Researcher: The target is an RNA polymerase sigma-70 region 2 domain-containing protein from Micromonosporaceae, and the binder is a nanobody.

Target sequence: MVPEPRRSLRPVALPNAFCAIVAERRLLKDLAYRLLGSGGAAEHAVRLTYVRWYTMPQQEQDGIDSPAAWLVGTLVRICVDLLETPKL

Starting binder: EVQLVESGGGLVQPGGSLRLSCTASGMESFFIELGWYRQAPGNQRELAATIVLGVIPRYADSVKGRFTISRDKNTVYLQMNSLKPEDTAVYYCHLLRLENFTELKDYWGQGTQVTVSS

This is the structural model for those sequences.
């Protein structure tokens, strides 16, 4: 069950699944930057990762046991593809 | 407990060669990078060469063509050829691990001095 937001002067807490996806973006950016050596390339790889997540049918998303692991694995695969591309 | 054991530094004339080694003990886990960073006096620590995802070498532009990184199991080697005075620095073994899919953690060796001077 998603925790109810407390009545307070603070901003309302978002559901855990949304917070996990948002928090993972910072990790993904740092990882991609470490792998690719470029902030521009890192942002590109992270954007592609999230495009794949959000264009996935909801039923398929719901079947993923660990969104964090899926996001990391997908990002790594994208980064490997970028690193393996020959420069011409 | 992860430990990085480095060797191979020293004093060499310009144009000379050195080979550094680093063994990562306690490594039964996946890692993102294992390789070498360097720091000259007054400068920030910077990449020299690293093995990414166990197989992909990455080099700073300043060392491409002169340095070669290789890996044998948990040991990484940096062959440094055609050394220049600008390569003078402390060379640190560096391990980057993704821990529990939640945190990137850096591990650093104690560093080994490389000095290129006549």
């Amino acid at each position: 069950m998603v925790p109810e937001p407390r009545r307070s002067l603070r901003p309302v807490a978002l559901p855990n699944a949304f917070c996990a996806i948002v928090a993972e973006r910072r990790l993904l950016k740092d990882l991609a930057y470490r792998l690719l050596g470029s902030g521009g390339a890192a942002e590109h790889a992270v954007r592609l990762t999230y495009v794949r997540w959000y264009t996935m049918p909801q039923q398929e998303q719901d079947g993923i046991d660990s969104p964090a692991a899926w996001l990391v694995g997908t990002l790594v695969r994208i980064c490997v593809d970028l690193l393996e591309t020959p420069k011409l | 407990e992860v430990q990085l054991v480095e060797s191979g530094g020293g004093l060499v004339q310009p144009g000379g060669s050195l080979r550094l080694s680093c063994t990562a003990s306690g490594m039964e886990s996946f890692f993102i990078e294992l390789g070498w960073y360097r720091q000259a006096p007054g400068n920030q620590r910077e990449l020299a060469a690293t093995i990414v995802l166990g197989v992909i070498p990455r080099y700073a532009d300043s060392v491409k063509g002169r340095f070669t990184i290789s890996r044998d199991k948990n040991t990484v080697y940096l062959q440094m050829n055609s050394l220049k005075p600008e390569d003078t620095a402390v060379y640190y073994c560096h391990l980057l691990r993704l821990e529990n899919f939640t945190e990137l953690k850096d591990y650093w060796g104690q560093g080994t001095q490389v000095t290129v001077s006549s």

How does the starting design sit?

Modeller: It lies against a largely hydrophobic helical surface. Numbering each chain sequentially, Ile32 in the binder's CDR1 packs against target Leu31 and Leu35. In CDR2, Leu53 meets target Leu35 and Val76, Ile56 meets Leu83, and Arg58 hydrogen-bonds to the Leu35 backbone. In CDR3, Leu98, Phe101 and Leu104 together cover target Leu27, Asp30, Leu31, Ala69 and Val72, while Leu96 rests on target Arg34 and Asp106 forms a salt bridge with it.

All structures and binding effects here are computed, and experiments would have to confirm them. Each trial mutates the template, meaning the best binder so far.

Researcher: What is the verdict on p.Leu96Phe + p.Phe101Gly?

Modeller: Predicted to be strongly detrimental. The variant has no reliable pose. Glycine removes the ring that covered target Ala69 and Val72, while phenylalanine adds bulk beside target Arg34. Either could contribute.

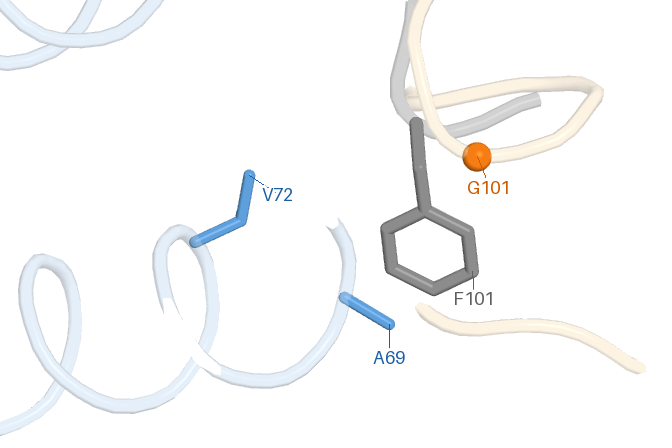
Binder p.Phe101Gly by target Ala69 and Val72, with the old side chain gray, the new orange and target residues blue. Dashes in these pictures mark polar contacts in a single prediction; the text counts only contacts that most of the models share.

Researcher: How does p.Glu99Arg + p.Phe101Gly stack up against the template?

Modeller: Far behind it in predicted binding, again without a dependable pose. Binder Glu99 had no stable target contact, so suspicion falls on losing the Phe101 ring, though the charge reversal may matter too.

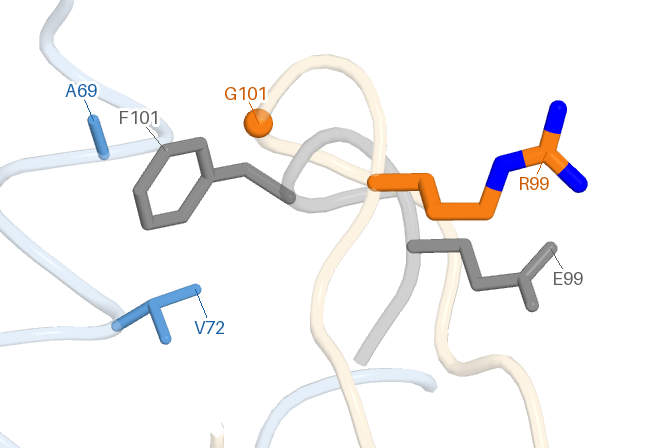
Binder p.Glu99Arg + p.Phe101Gly, with target Ala69 and Val72.

Researcher: Does p.Glu33Gln + p.Val52Leu strengthen the binder's hold?

Modeller: Yes, predicted binding strengthens greatly. Glu33 only grazed target Arg34, whereas Gln33 hydrogen-bonds to its backbone. Val52 hardly reached target Leu35, and the longer leucine packs against it. An amide can donate a hydrogen bond where a carboxylate cannot, and leucine plausibly fills a hydrophobic gap. Their shares cannot be separated, and both enter the template.

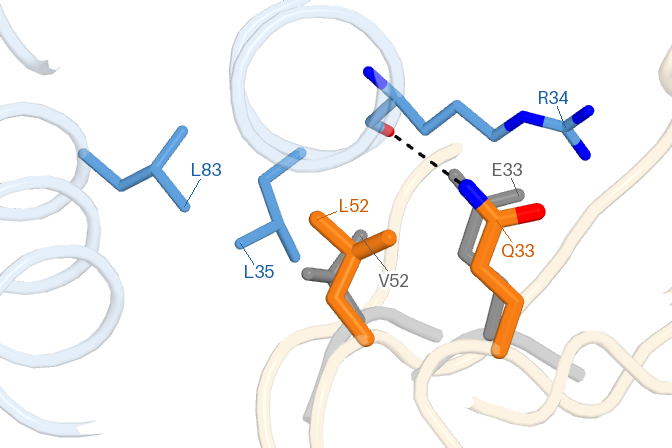
Binder p.Glu33Gln + p.Val52Leu, with target Arg34, Leu35 and Leu83.

Researcher: If the binder carried p.Ile32Val + p.Leu98Tyr, would binding get stronger?

Modeller: No, it is predicted to weaken, and the pose is different. Val32 keeps target Leu31 but trades Leu35 for Phe18. Leu98 lay against target Leu27 and Val72; tyrosine instead meets Val22 and hydrogen-bonds to the Leu27 and Leu31 backbones. Those bonds apparently do not repay the loss of the original fit.

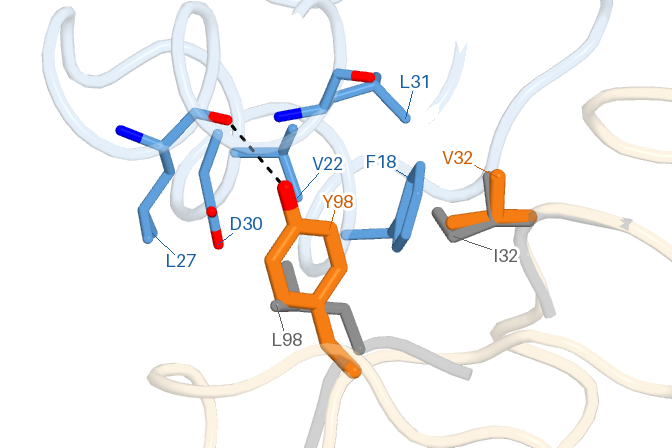
Binder p.Ile32Val + p.Leu98Tyr, the old binder overlaid on the new pose, with target Phe18, Val22, Leu27 and Leu31.

Researcher: And the verdict on p.Gln33Asp + p.Leu98Tyr?

Modeller: Strongly detrimental in the prediction, with no trustworthy pose. Aspartate lacks the amide of Gln33, which bonded to the target's Arg34 backbone. Tyrosine features in another loss, suggesting it may fit poorly between target Leu27 and Val72.

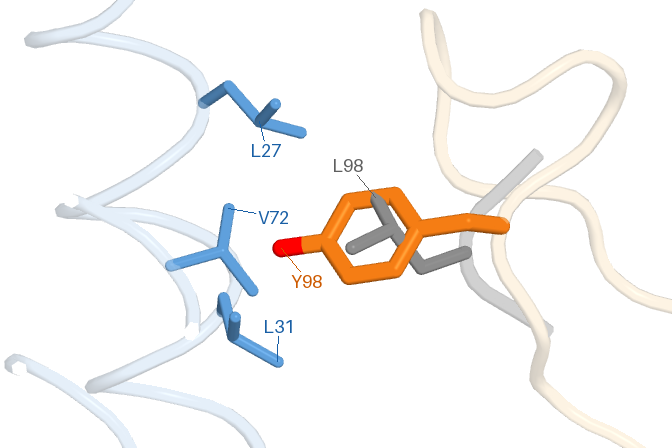
Binder p.Leu98Tyr overlaid on the template's pose, with target Leu27, Leu31 and Val72.

Researcher: How does p.Ile56Thr + p.Phe101Trp compare with the template?

Modeller: It is predicted to fall far behind, and its placement is unresolved. Ile56 only brushes target Leu83 in this template, and threonine makes that position more polar. Tryptophan may be too large for the place Phe101 occupies on target Ala69 and Val72.

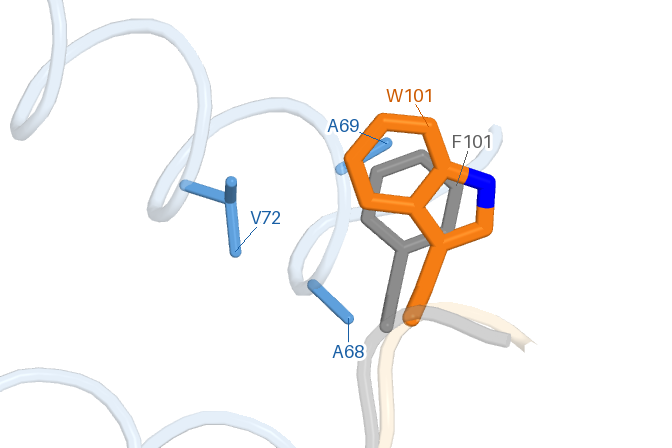
Binder p.Phe101Trp overlaid on the template's pose, with target Ala68, Ala69 and Val72.

Researcher: Does p.Ile32Asn + p.Asp106Gly tighten the hold?

Modeller: No, predicted binding gets much weaker. Asn32 gives up the packing on target Leu31 and Leu35, and Gly106 loses the Arg34 salt bridge. Binder Phe30 gains target Val72 and Gly73, and binder Phe31 gains Leu31. However, the binder's Gln33 hydrogen bond disappears, as do its Leu53 contact with Val76 and Leu104 contact with Leu27. The aromatic gains seem insufficient to compensate.

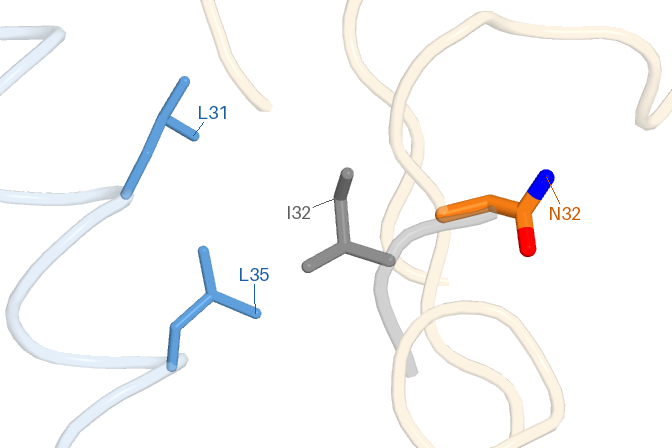
Binder p.Ile32Asn, with target Leu31 and Leu35.

Researcher: Would p.Leu53Met + p.Thr102Trp give stronger binding?

Modeller: No, it is expected to weaken greatly. The pose shifts, and Met53 keeps target Val76 but exchanges Leu35 for Val72. Thr102 skimmed target Leu27, whereas tryptophan meets Ala68 and Glu24, hydrogen-bonding to the latter. Binder Ile32 and Leu52 find new partners, but Ile32 leaves target Leu35, binder Leu98 leaves Val72, and the Gln33 bond breaks. The new contacts seem to come at the expense of established ones.

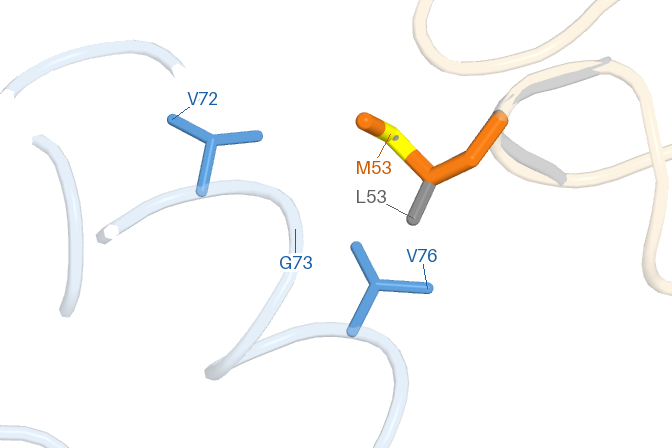
Binder p.Leu53Met, the old binder overlaid on the new pose, with target Val72, Gly73 and Val76.

Researcher: What is the verdict on p.Phe101Ser + p.Asp106Ser?

Modeller: Heavily detrimental by prediction, leaving no convincing pose. Small, polar serines replace both the ring on target Ala69 and Val72 and the charge paired with target Arg34. Either loss might explain it.

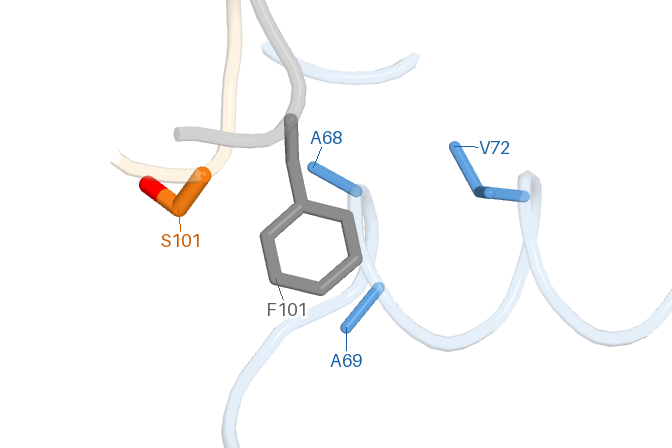
Binder p.Phe101Ser overlaid on the template's pose, with target Ala68, Ala69 and Val72.

Researcher: Where does p.Leu52Tyr + p.Asp106Tyr stand against the template?

Modeller: Far behind in modelled binding, with its position on the target uncertain. Tyrosine may crowd the spot where Leu52 met target Leu35, and at 106 it cannot form the salt bridge to target Arg34.

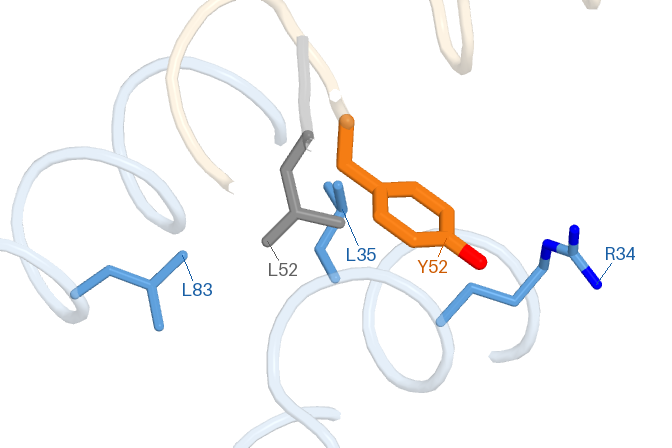
Binder p.Leu52Tyr, with target Arg34, Leu35 and Leu83.

Researcher: Does p.Arg58Phe + p.Phe101Gln strengthen binding?

Modeller: No, predicted binding gets weaker. Phe58 packs against target Leu83 in place of arginine's bond to the Leu35 backbone. Gln101 leaves target Ala69 and Val72 and only grazes Glu24 and Ala68. As the pose shifts, binder Phe30 and Ile32 reach Val72 and Leu52 reaches Val76, but binder Ile32 and Leu53 leave Leu35 and the Gln33 bond goes. Glutamine looks a poor substitute on a nonpolar patch.

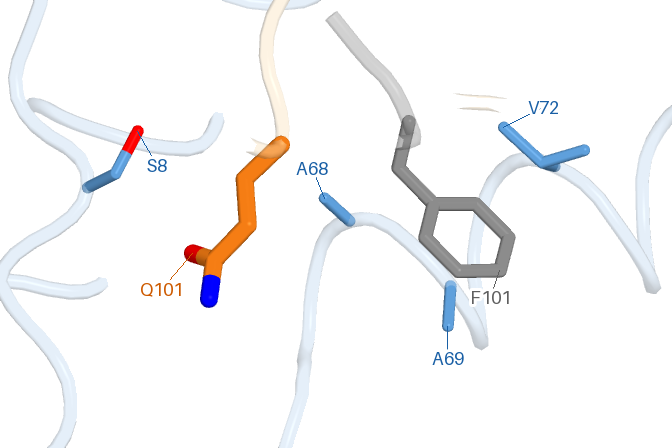
Binder p.Phe101Gln, with target Ala68, Ala69 and Val72.

Researcher: If the binder carried p.Leu52Val + p.Phe101Tyr, would it bind more strongly?

Modeller: No, it is predicted to weaken. Back at valine, position 52 scarcely reaches target Leu35, while Tyr101 keeps phenylalanine's contacts with target Ala69 and Val72. That points toward the shortened side chain, although the added hydroxyl could also carry a cost.

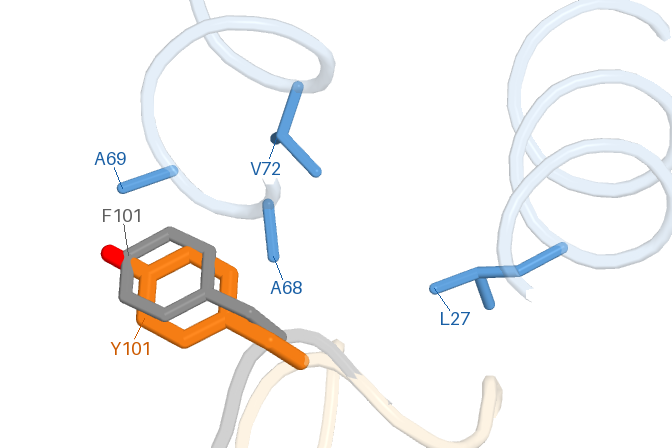
Binder p.Phe101Tyr, with target Leu27, Ala68, Ala69 and Val72.

Researcher: Your verdict on p.Leu53Tyr + p.Ile56Leu?

Modeller: Predicted to be very detrimental, and no pose is credible. Leu53 sat against target Leu35 and Val76, where tyrosine may be too bulky. The change at 56, near target Leu83, is milder but cannot be cleared.

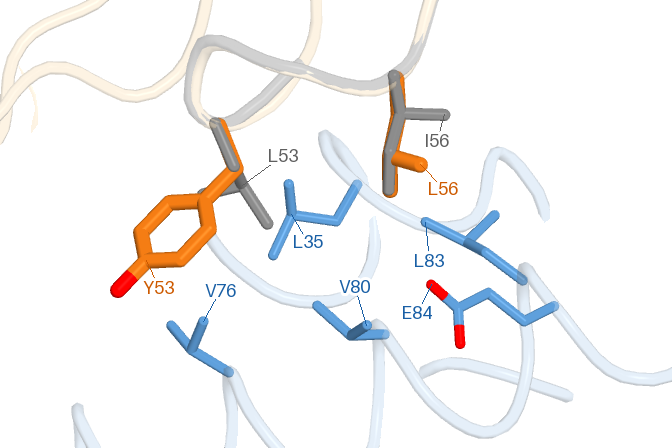
Binder p.Leu53Tyr + p.Ile56Leu overlaid on the template's pose, with target Leu35, Val76, Val80 and Leu83.

Researcher: How does p.Ile32Lys + p.Leu53Val stack up?

Modeller: Ahead of the template in predicted binding. Val53 retains target Leu35 and Val76 and adds Val80. Lys32 makes no steady contact, giving up target Leu31 and Leu35, but binder Phe30 now covers Ala69, Val72 and Gly73. The binder's Gln33 bond and Leu104 contact with Leu27 are lost. Binder Arg58 bonds to the backbone of target Leu83 instead of Leu35, and Ile56 packs on Val80, Leu83 and Glu84.

The compact valine may allow a closer fit along that helix, though neither mutation is tested alone. Both join the template.

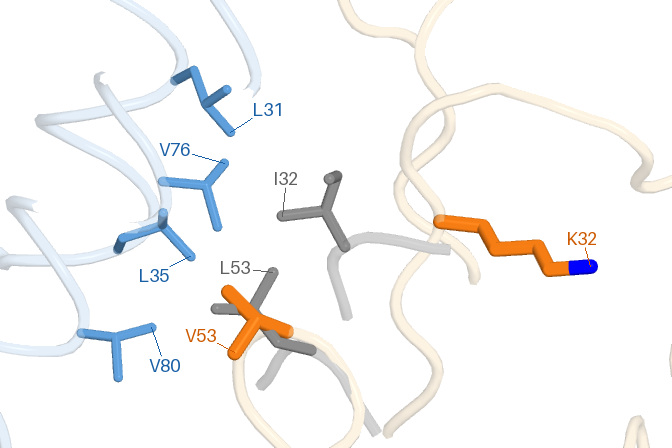
Binder p.Ile32Lys + p.Leu53Val, with target Leu31, Leu35, Val76 and Val80.

Researcher: Does p.Ile56Lys + p.Arg58Phe strengthen the hold?

Modeller: No, predicted binding drops sharply, without a reliable pose. Lysine might in principle pair with target Glu84, but it replaces an isoleucine that also packed on nonpolar Val80 and Leu83. Phenylalanine cannot supply arginine's hydrogen bond to the target's Leu83 backbone.

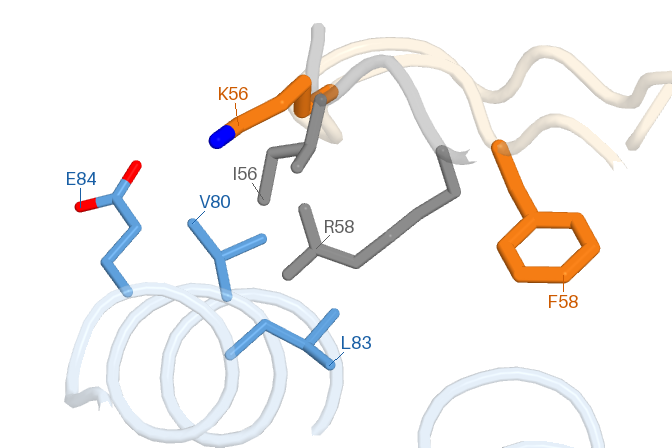
Binder p.Ile56Lys + p.Arg58Phe, with target Val80, Leu83 and Glu84.

Researcher: Would binding get stronger with p.Phe30Tyr + p.Arg58Tyr?

Modeller: No, it is expected to weaken greatly, and the pose is unresolved. Phe30 lay against target Ala69, Val72 and Gly73, which may leave little room for a hydroxyl. Tyrosine at 58 may also fail to reproduce the bond to the target's Leu83 backbone.

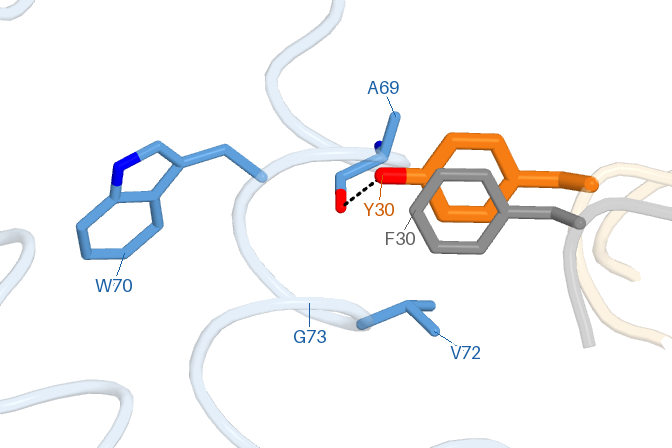
Binder p.Phe30Tyr, with target Ala69, Trp70, Val72 and Gly73.

Researcher: What is the verdict on p.Leu96Phe + p.Thr102Val?

Modeller: Detrimental in the prediction. Phe96 keeps leucine's contact with target Arg34 and adds Leu31, while Val102 brushes target Leu27 just as threonine did. These contacts do not explain the decline.

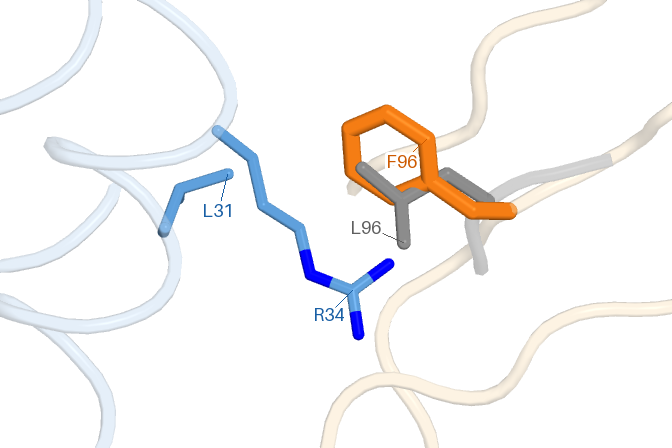
Binder p.Leu96Phe, with target Leu31 and Arg34.

Researcher: How does p.Leu96Phe + p.Glu99Ser compare with the template?

Modeller: Far behind it in predicted binding. Phe96 again adds target Leu31 to Arg34, and neither residue at 99 holds a steady contact. Binder Leu104 regains target Leu27, but binder Leu52 loses Leu35. That loss may contribute, or Glu99 may matter indirectly.

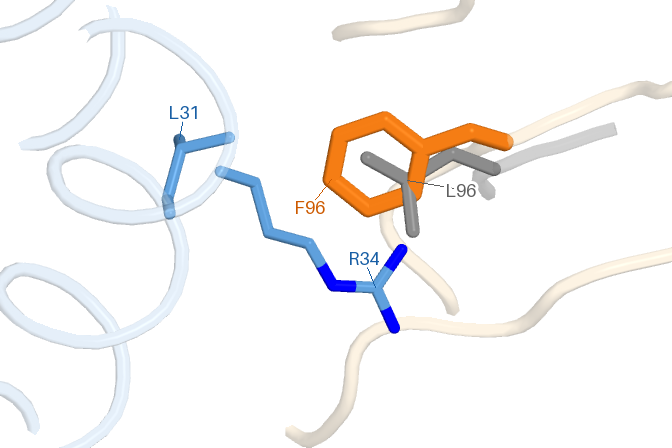
Binder p.Leu96Phe, with target Leu31 and Arg34.

Researcher: Does p.Val55Gly + p.Thr102Val strengthen binding?

Modeller: No, predicted binding gets much weaker, with no dependable pose. Val55 had no stable target contact and Thr102 only skimmed target Leu27, so contacts offer little explanation. Glycine might loosen the CDR2 loop.

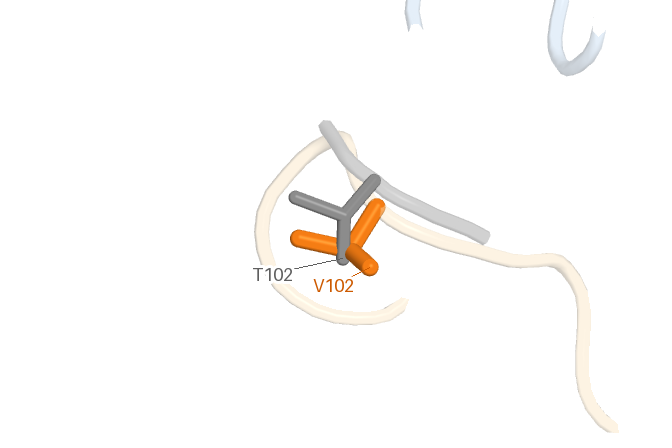
Binder p.Thr102Val, with no target residue near enough to draw.

Researcher: Which design is best overall?

Modeller: The template carrying p.Ile32Lys + p.Glu33Gln + p.Val52Leu + p.Leu53Val. It is predicted to bind far better than the start, with moderate confidence in its interface.

Final binder: EVQLVESGGGLVQPGGSLRLSCTASGMESFFKQLGWYRQAPGNQRELAATILVGVIPRYADSVKGRFTISRDKNTVYLQMNSLKPEDTAVYYCHLLRLENFTELKDYWGQGTQVTVSS

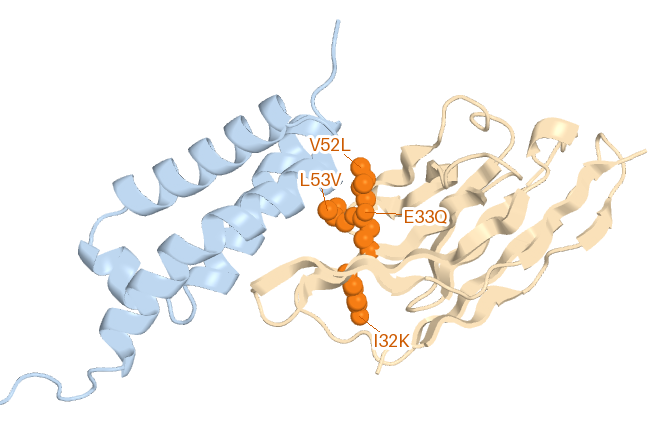
The final complex, with the target pale blue, the binder pale orange and side chains differing from the start as orange spheres.

Researcher: What does this target want from a binder?

Modeller: The predictions favor a closely fitted hydrophobic face with polar anchors. Binder Phe30 and Phe101 lay aromatic rings over target Ala69 and Val72, and binder Phe31 covers Leu31 and Val76. In CDR2, aliphatic Leu52, Val53 and Ile56 together span target Leu35, Val76, Val80 and Leu83. In CDR3, leucines at 96, 98 and 104 cover target Leu27, Asp30, Leu31, Arg34 and Val72. The anchors are binder Asp106, an acid paired with target Arg34, and binder Arg58, a donor to the target's Leu83 backbone. Binder position 32 need not touch the target, and Gln33 stays although its hydrogen bond does not.

The predictions disfavor variants that replace Phe101 or either anchor, or put larger aromatics at binder positions 52, 53, 96, 98 or 102. Since every mutation comes paired, these preferences are inferences. Above all, the predictions favor a good overall fit, and an added contact is no guarantee of one.